Interviewer: What is the target, and where does the binder sit?

Designer: It is Doc, the bacterial "death on curing" toxin. A nanobody is modelled against a mostly helical site that mixes hydrophobic and charged side chains. All structures and outcomes here are computed predictions, judged at the interface, rather than measurements.

Interviewer: The target's sequence is: MKVIYTEQSLDSLEESLHFLIEEQELPLEKVLAIKTQLLDRADSLVTYSKTGQIEEYLEHLDKEHRRLIEGYFKIIYRIEGELIYITDFFDTRQNPEKMKG

The starting nanobody is: EVQLVESGGGVVQPGRSLRLSCAASGFTFSIYSMHWVRQAPGKGLEWIGNIDYRGNTNYNPSLKSLVTISRDDSTNTLYLQMNSLRAEDTAIYYCARGLLLSGRYAGYIELLDYWGKGTLVTVSS

Here is the predicted structure of the unmutated complex.
Amino acid sequence: MKVIYTEQSLDSLEESLHFLIEEQELPLEKVLAIKTQLLDRADSLVTYSKTGQIEEYLEHLDKEHRRLIEGYFKIIYRIEGELIYITDFFDTRQNPEKMKG
Amino acid sequence: EVQLVESGGGVVQPGRSLRLSCAASGFTFSIYSMHWVRQAPGKGLEWIGNIDYRGNTNYNPSLKSLVTISRDDSTNTLYLQMNSLRAEDTAIYYCARGLLLSGRYAGYIELLDYWGKGTLVTVSS
């Protein structure tokens, strides 16, 4: 199994890190820790790919998107053969319609 | 453990070119924004430029015509090509990793979370 970060997921993570710095004014050390926790949790899917539950908000895409929960974030992914695609790092404090598959 | 190791520094004559390398380990290099920063003797830090995970570059406007940044994600290596070197380019050159993944806030050196030890470039006759 191999984890592939989509550009979409990296863009979402980037926007969330920006929000934590600019709007919530978290210390940079804390933002780094949150980033590290999210990336480590996503990387763990190489070993535990089916740990995440099916993400109901994305069932309309019909690709069996799954989610892991880490703090206030959902890590959204789908499995395709030996590949694990990370499609979103979604801050659950947002409108769930913004979640991406 | 995140590690960044710069190499390629040394003494060069004015007008010459030099290519610096930065070997990265301990993280997924391909998804991060990577940066070059330099410090001349007795001066503050000067941001040179970056290259992000999409391959887009941003440069300090004062250095834009003199430098080129590239990356090789297959070897986890960041490069800095410097041309037409002058005595004022004498500095310690640092490789650094961005806290943010893209080039957003390029030039904000407080958002560089890991730094190499630097490599000295001396431009001298």

Each mutant is compared with the best design so far, the parent. How does I31T+S102G+R104K fare?

Designer: It ranks far worse. In the parent, CDR1's I31 rests on target L10 and L39, while in CDR3, S102 hydrogen-bonds to target E14 and R104 engages target E15 and H18. The mutant has no reliable placement, and no single edit can be blamed.

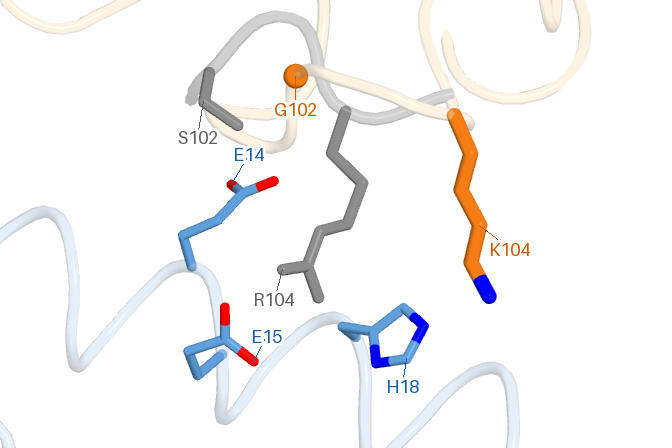
R104K and S102G on the parent's pose near target E14, E15 and H18, with old side chains gray, new ones orange and target residues blue. Only one of the repeated predictions is pictured each time, with dashes for its possible hydrogen bonds; the description keeps to bonds found in a majority of the models.

Interviewer: What about Y53I+S102G+Y114Q?

Designer: That is a poorer predicted binder, with an uncertain pose. It removes the hydroxyls through which CDR2's Y53 bonds to target D11 and S102 to target E14, which may matter. Y114, in CDR3, only grazes target L32.

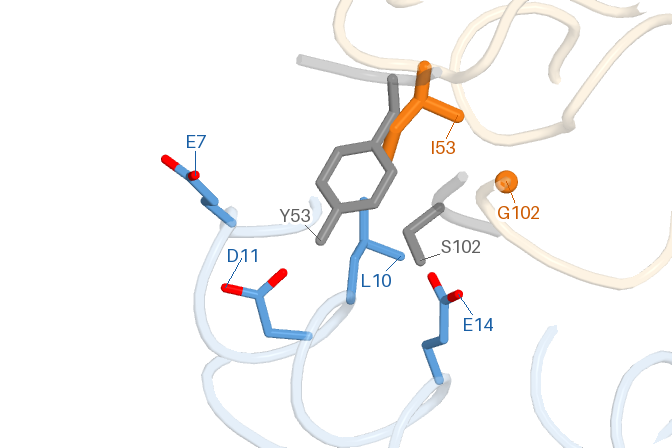
Y53I and S102G beside target E7, L10, D11 and E14.

Interviewer: And G98S+Y105F+E110D, all in CDR3?

Designer: The mutant ranks far worse and cannot be placed with confidence. The parent's Y105 lies against target H18 and E22 and hydrogen-bonds to them, whereas G98 and E110 hardly reach the target. Losing the tyrosine hydroxyl is one possible cause.

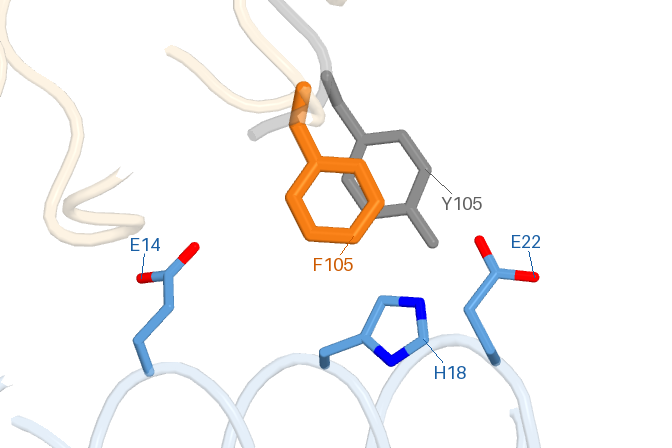
Y105F on the parent's pose, with target E14, H18 and E22.

Interviewer: What comes of L101F+Y108T+E110G?

Designer: It ranks better and becomes the parent. At CDR3 position 101, phenylalanine keeps leucine's packing against target L10 and L13 and its backbone bond to E14, and also reaches target K35 and L39. Binder L99 shifts its packing from target L28 to K35. Positions 108 and 110 make little contact before or after, so the ring plausibly helps by filling more space, though its effect is not isolated.

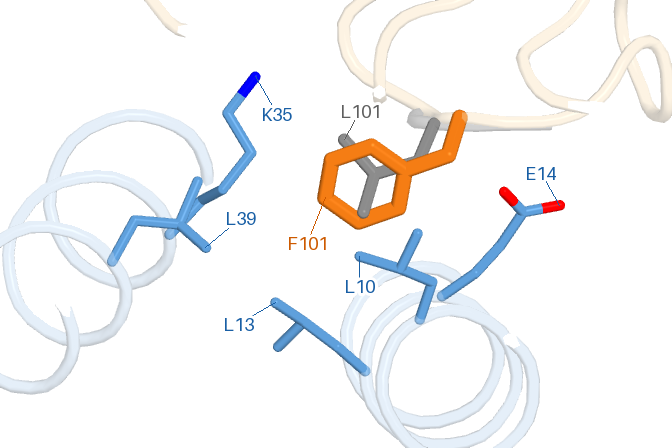
L101F among target L10, L13, E14, K35 and L39.

Interviewer: How does Y53K+F101V compare?

Designer: It is a far poorer predicted binder, with no dependable pose. Both of the replaced rings lie on target L10. Valine is probably too short to cover phenylalanine's patch, and flexible lysine lacks tyrosine's flat face.

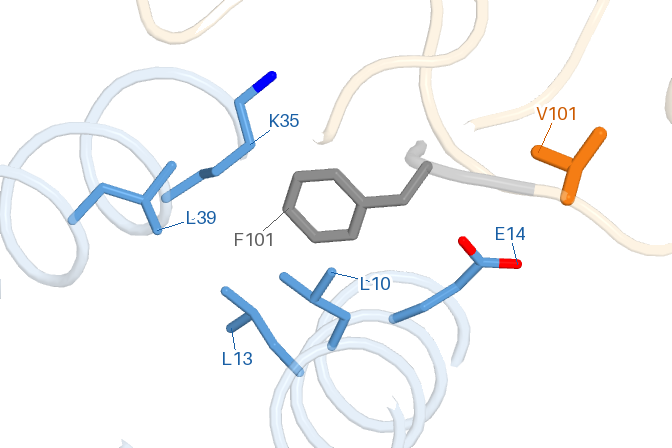
F101V on the parent's pose, with target L10, L13, E14, K35 and L39.

Interviewer: What does R104K do alone?

Designer: It ranks far worse. Arginine forms a salt bridge with target E15 and leans on H18, while lysine turns to target E22 instead. The charge is unchanged, so arginine's reach and flat guanidinium group seem to matter in this parent.

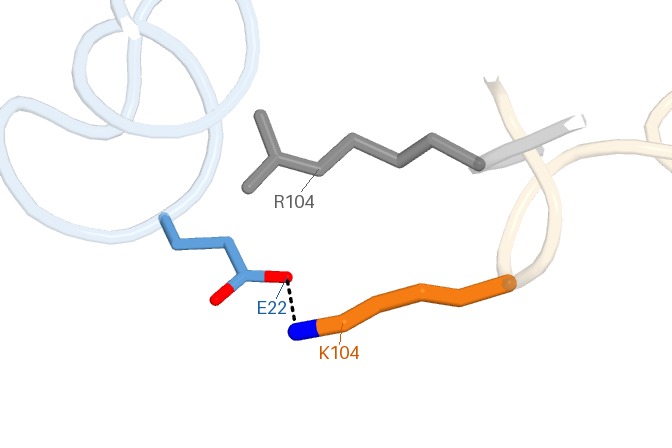
R104K near target E22, with the parent laid onto the mutant's pose.

Interviewer: And S102I?

Designer: This one ranks worse. The backbone bond to target E14 survives, but serine's side-chain hydrogen bond gives way to packing. A hydroxyl likely suits that carboxylate better than a hydrocarbon does.

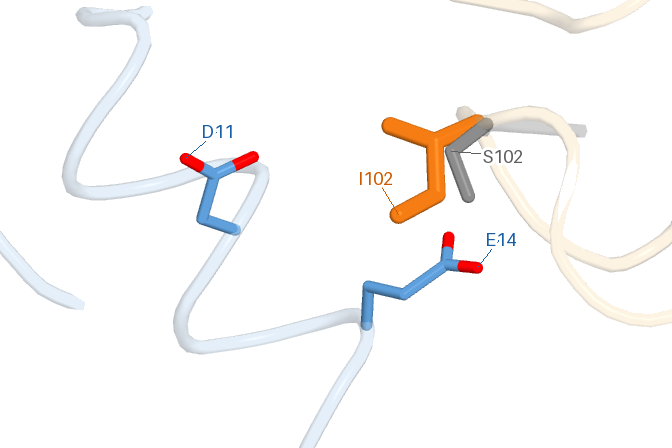
S102I beside target D11 and E14.

Interviewer: Where does Y53R+F101P+T108Y land?

Designer: It ranks far worse, and its pose is unresolved. Proline removes the aromatic ring from target L10 and L13 and constrains a backbone that bonds to target E14, which could disrupt the loop. Binder Y53's contacts are also at stake, while T108 has no steady ones.

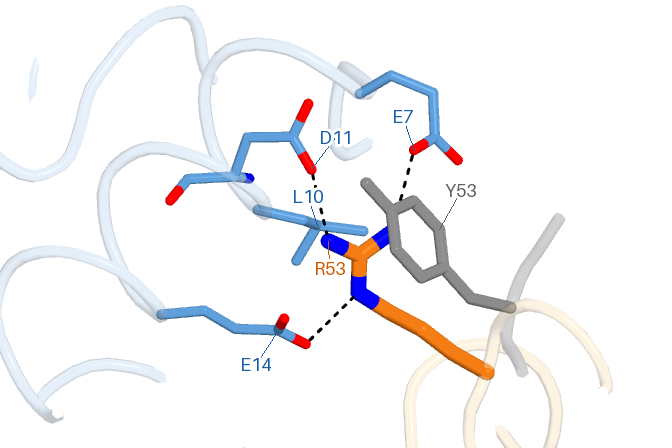
Y53R near target E7, L10, D11 and E14.

Interviewer: What happens with I31V+F101H+Y105F?

Designer: Predicted binding is far poorer, with no trustworthy placement. Valine shortens a side chain that covers target Y5, L10 and L39, histidine brings polarity among the target's leucines, and phenylalanine lacks a hydroxyl for target H18 and E22. Any of these might contribute.

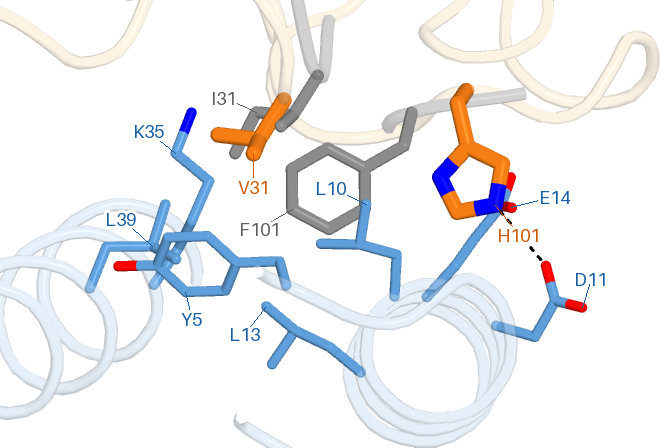
F101H and I31V with target Y5, L10, L13, E14, K35 and L39.

Interviewer: How about Y53R+L99V+Y105W?

Designer: It ranks far worse. R53 gains salt bridges to target E7 and D11, but CDR3's V99 stops packing against target K35, and W105 keeps target H18 while losing E22. Binder I31 also loses target Y5, and R104 its bridge to target E15. Together, the losses apparently outweigh the gains.

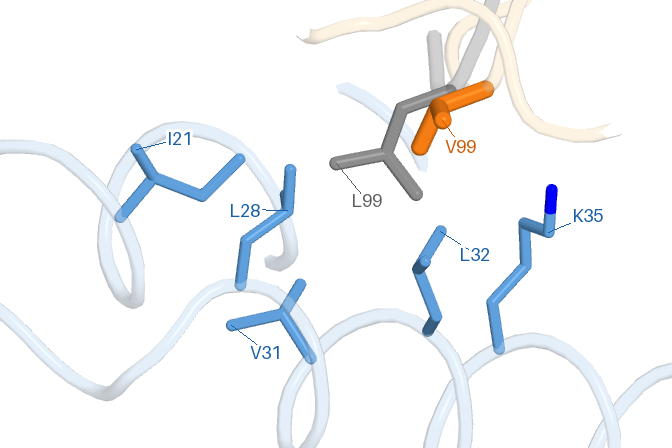
L99V among target I21, L28, V31, L32 and K35.

Interviewer: And Y32H+R54T+Y105D?

Designer: That makes a far poorer predicted binder, without a settled pose. In the parent, CDR1's Y32 rests on target K35, and CDR2's R54 pairs with target E7 and D11. Removing that positive charge and putting aspartate near target E22 probably both suit this acidic helix badly.

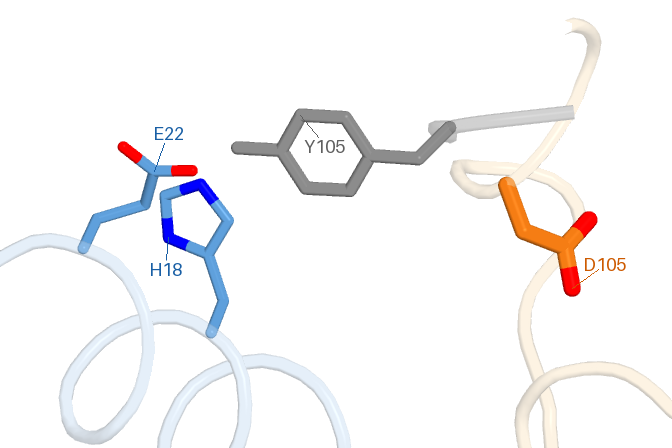
Y105D on the parent's pose, beside target H18 and E22.

Interviewer: What is the result for I31T+S102T?

Designer: It ranks far worse, and the model cannot position it reliably. Threonine at 31 offers less hydrophobic surface to target Y5, L10 and L39. At 102 it keeps a hydroxyl, but its extra methyl might disturb the bonding to target E14.

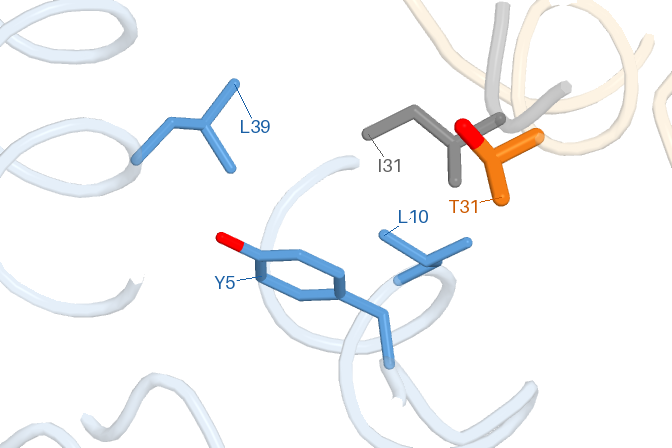
I31T beside target Y5, L10 and L39.

Interviewer: How does R54Y+F101Y+R104G do?

Designer: It is a far poorer predicted binder, and its placement is doubtful. It drops the arginines that pair with target E7, D11 and E15, and adds a hydroxyl to a ring lying among target leucines. Those effects cannot be separated.

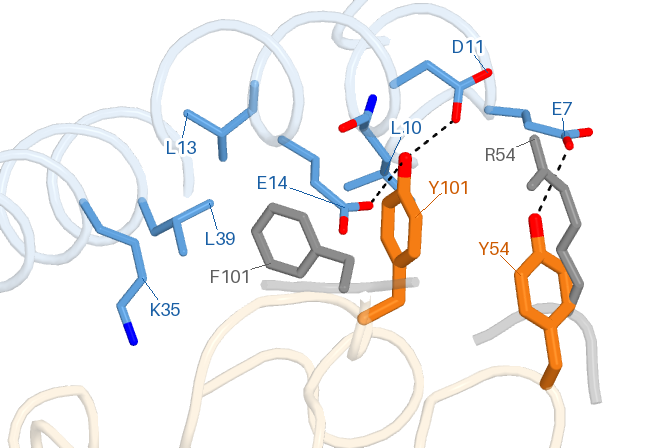
F101Y and R54Y with target E7, L10, D11, L13, E14, K35 and L39.

Interviewer: What about L100Q?

Designer: It ranks far worse, leaving no convincing pose. L100, in CDR3, nestles against target E14 and L17. Glutamine is similar in size but polar, so this position appears to need hydrophobic packing.

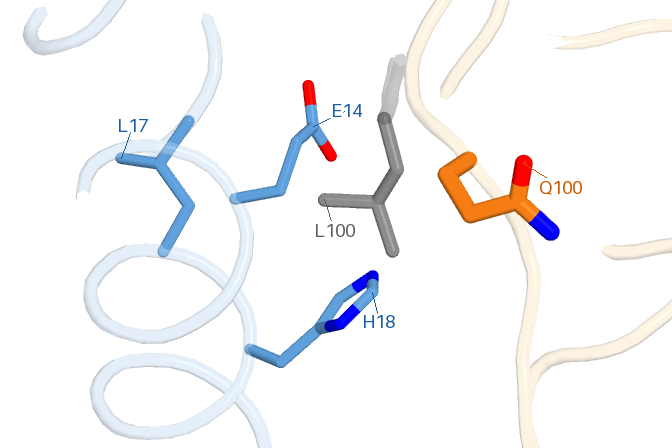
L100Q near target E14, L17 and H18.

Interviewer: And F101Y+L111F?

Designer: The pair ranks far worse, with no clear pose. Tyrosine's hydroxyl may be costly to bury near target L13 and L39. Alternatively, phenylalanine may be too bulky where CDR3's L111 meets target L28.

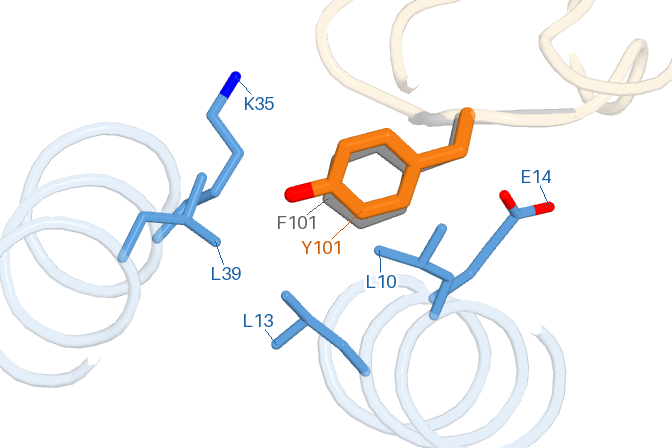
F101Y among target L10, L13, E14, K35 and L39.

Interviewer: What does Y32N+G103S give?

Designer: A better predicted binder, which becomes the parent. Tyrosine's packing against target K35 dwindles to a light touch from asparagine, and binder L99 also stops packing there, while G98's backbone gains a hydrogen bond to that lysine. CDR3 position 103 has no steady contact either way. Asparagine may leave the lysine room, or serine may shape the loop, but the contacts do not settle which.

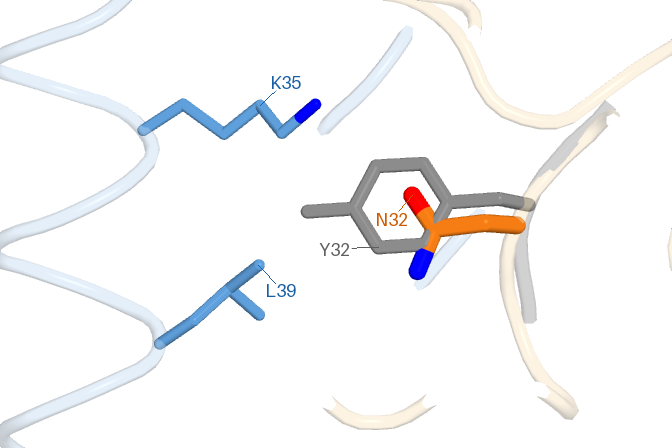
Y32N beside target K35 and L39.

Interviewer: How does F101Y+S102T+D113L fare?

Designer: It ranks far worse and lacks a credible pose. The parent's D113, in CDR3, lies against target L32 and forms a salt bridge with target K35, which leucine cannot do. The added hydroxyl at 101 and methyl at 102 may also interfere near target E14.

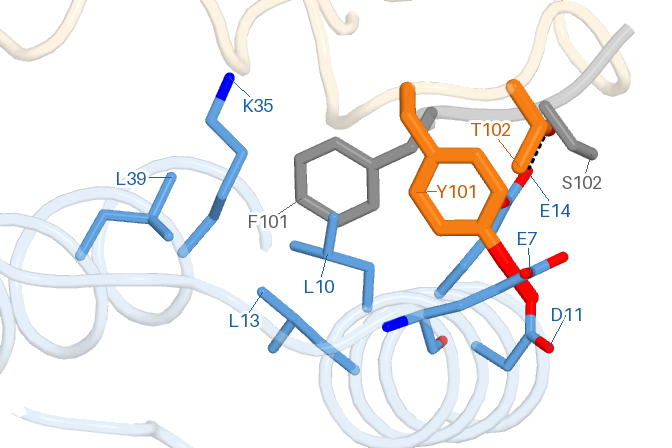
F101Y and S102T with target E7, L10, D11, L13, E14, K35 and L39.

Interviewer: And G98S by itself?

Designer: It ranks better and is kept. The backbone bond to target K35 remains, binder N32 gains a hydrogen bond to that lysine, and L99 now presses against target L28 and V31. Serine may act indirectly by steadying the loop. The same edit appears in a far worse mutant on the starting parent, so a combination can mislead about its members.

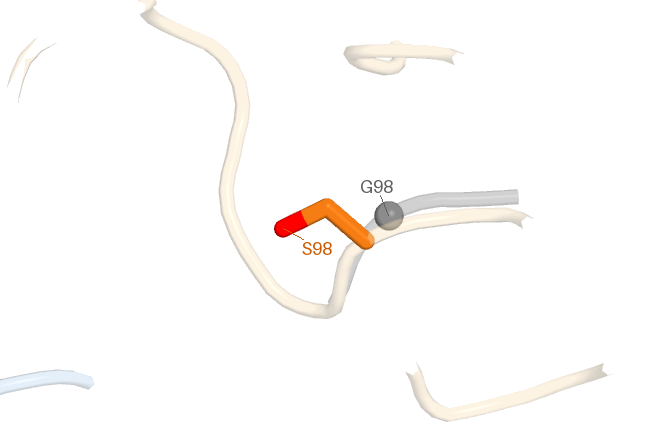
G98S, with no target residue near enough to be drawn.

Interviewer: Which design is best overall?

Designer: The one carrying Y32N+G98S+L101F+G103S+Y108T+E110G, which ranks far better than the start and has a confidently predicted interface. Its sequence is: EVQLVESGGGVVQPGRSLRLSCAASGFTFSINSMHWVRQAPGKGLEWIGNIDYRGNTNYNPSLKSLVTISRDDSTNTLYLQMNSLRAEDTAIYYCARSLLFSSRYAGTIGLLDYWGKGTLVTVSS

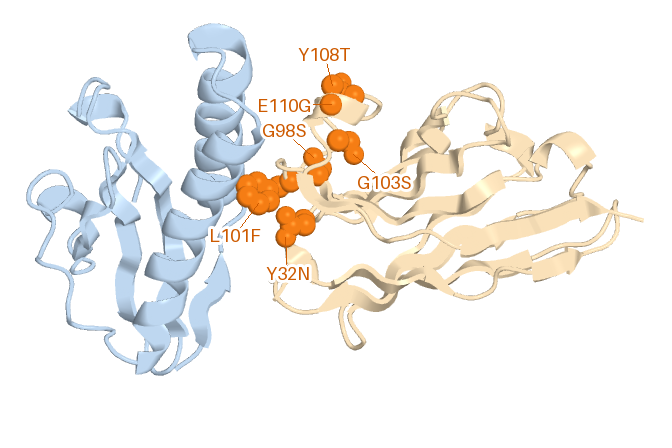
The whole final complex, with the target pale blue, the binder pale orange and side chains that differ from the start as orange spheres.

Interviewer: So what does this target want from a binder?

Designer: The predictions favor a hydrophobic centre. Binder L99 covers target L17, I21, L28, V31 and L32, L100 meets target E14 and L17, and F101 lies on target L10 and L13. Alongside, binder I31 covers target Y5, L10 and L39.

Around that centre they favor specific polar partners: binder Y53 and R54 for target E7 and D11, S102 for target E14, Y105 for target H18, and N32, D113 and the S98 backbone for target K35. Arginine is preferred to lysine at binder position 104, though it is not among the final design's main contacts.

The clearest things to avoid, from single edits, are polar glutamine at 100, hydrophobic isoleucine at 102 and lysine at 104. Smaller or more polar residues at 31 and 101, and replacements for Y53, R54 or Y105, also look unfavorable, but that evidence comes only from combined edits.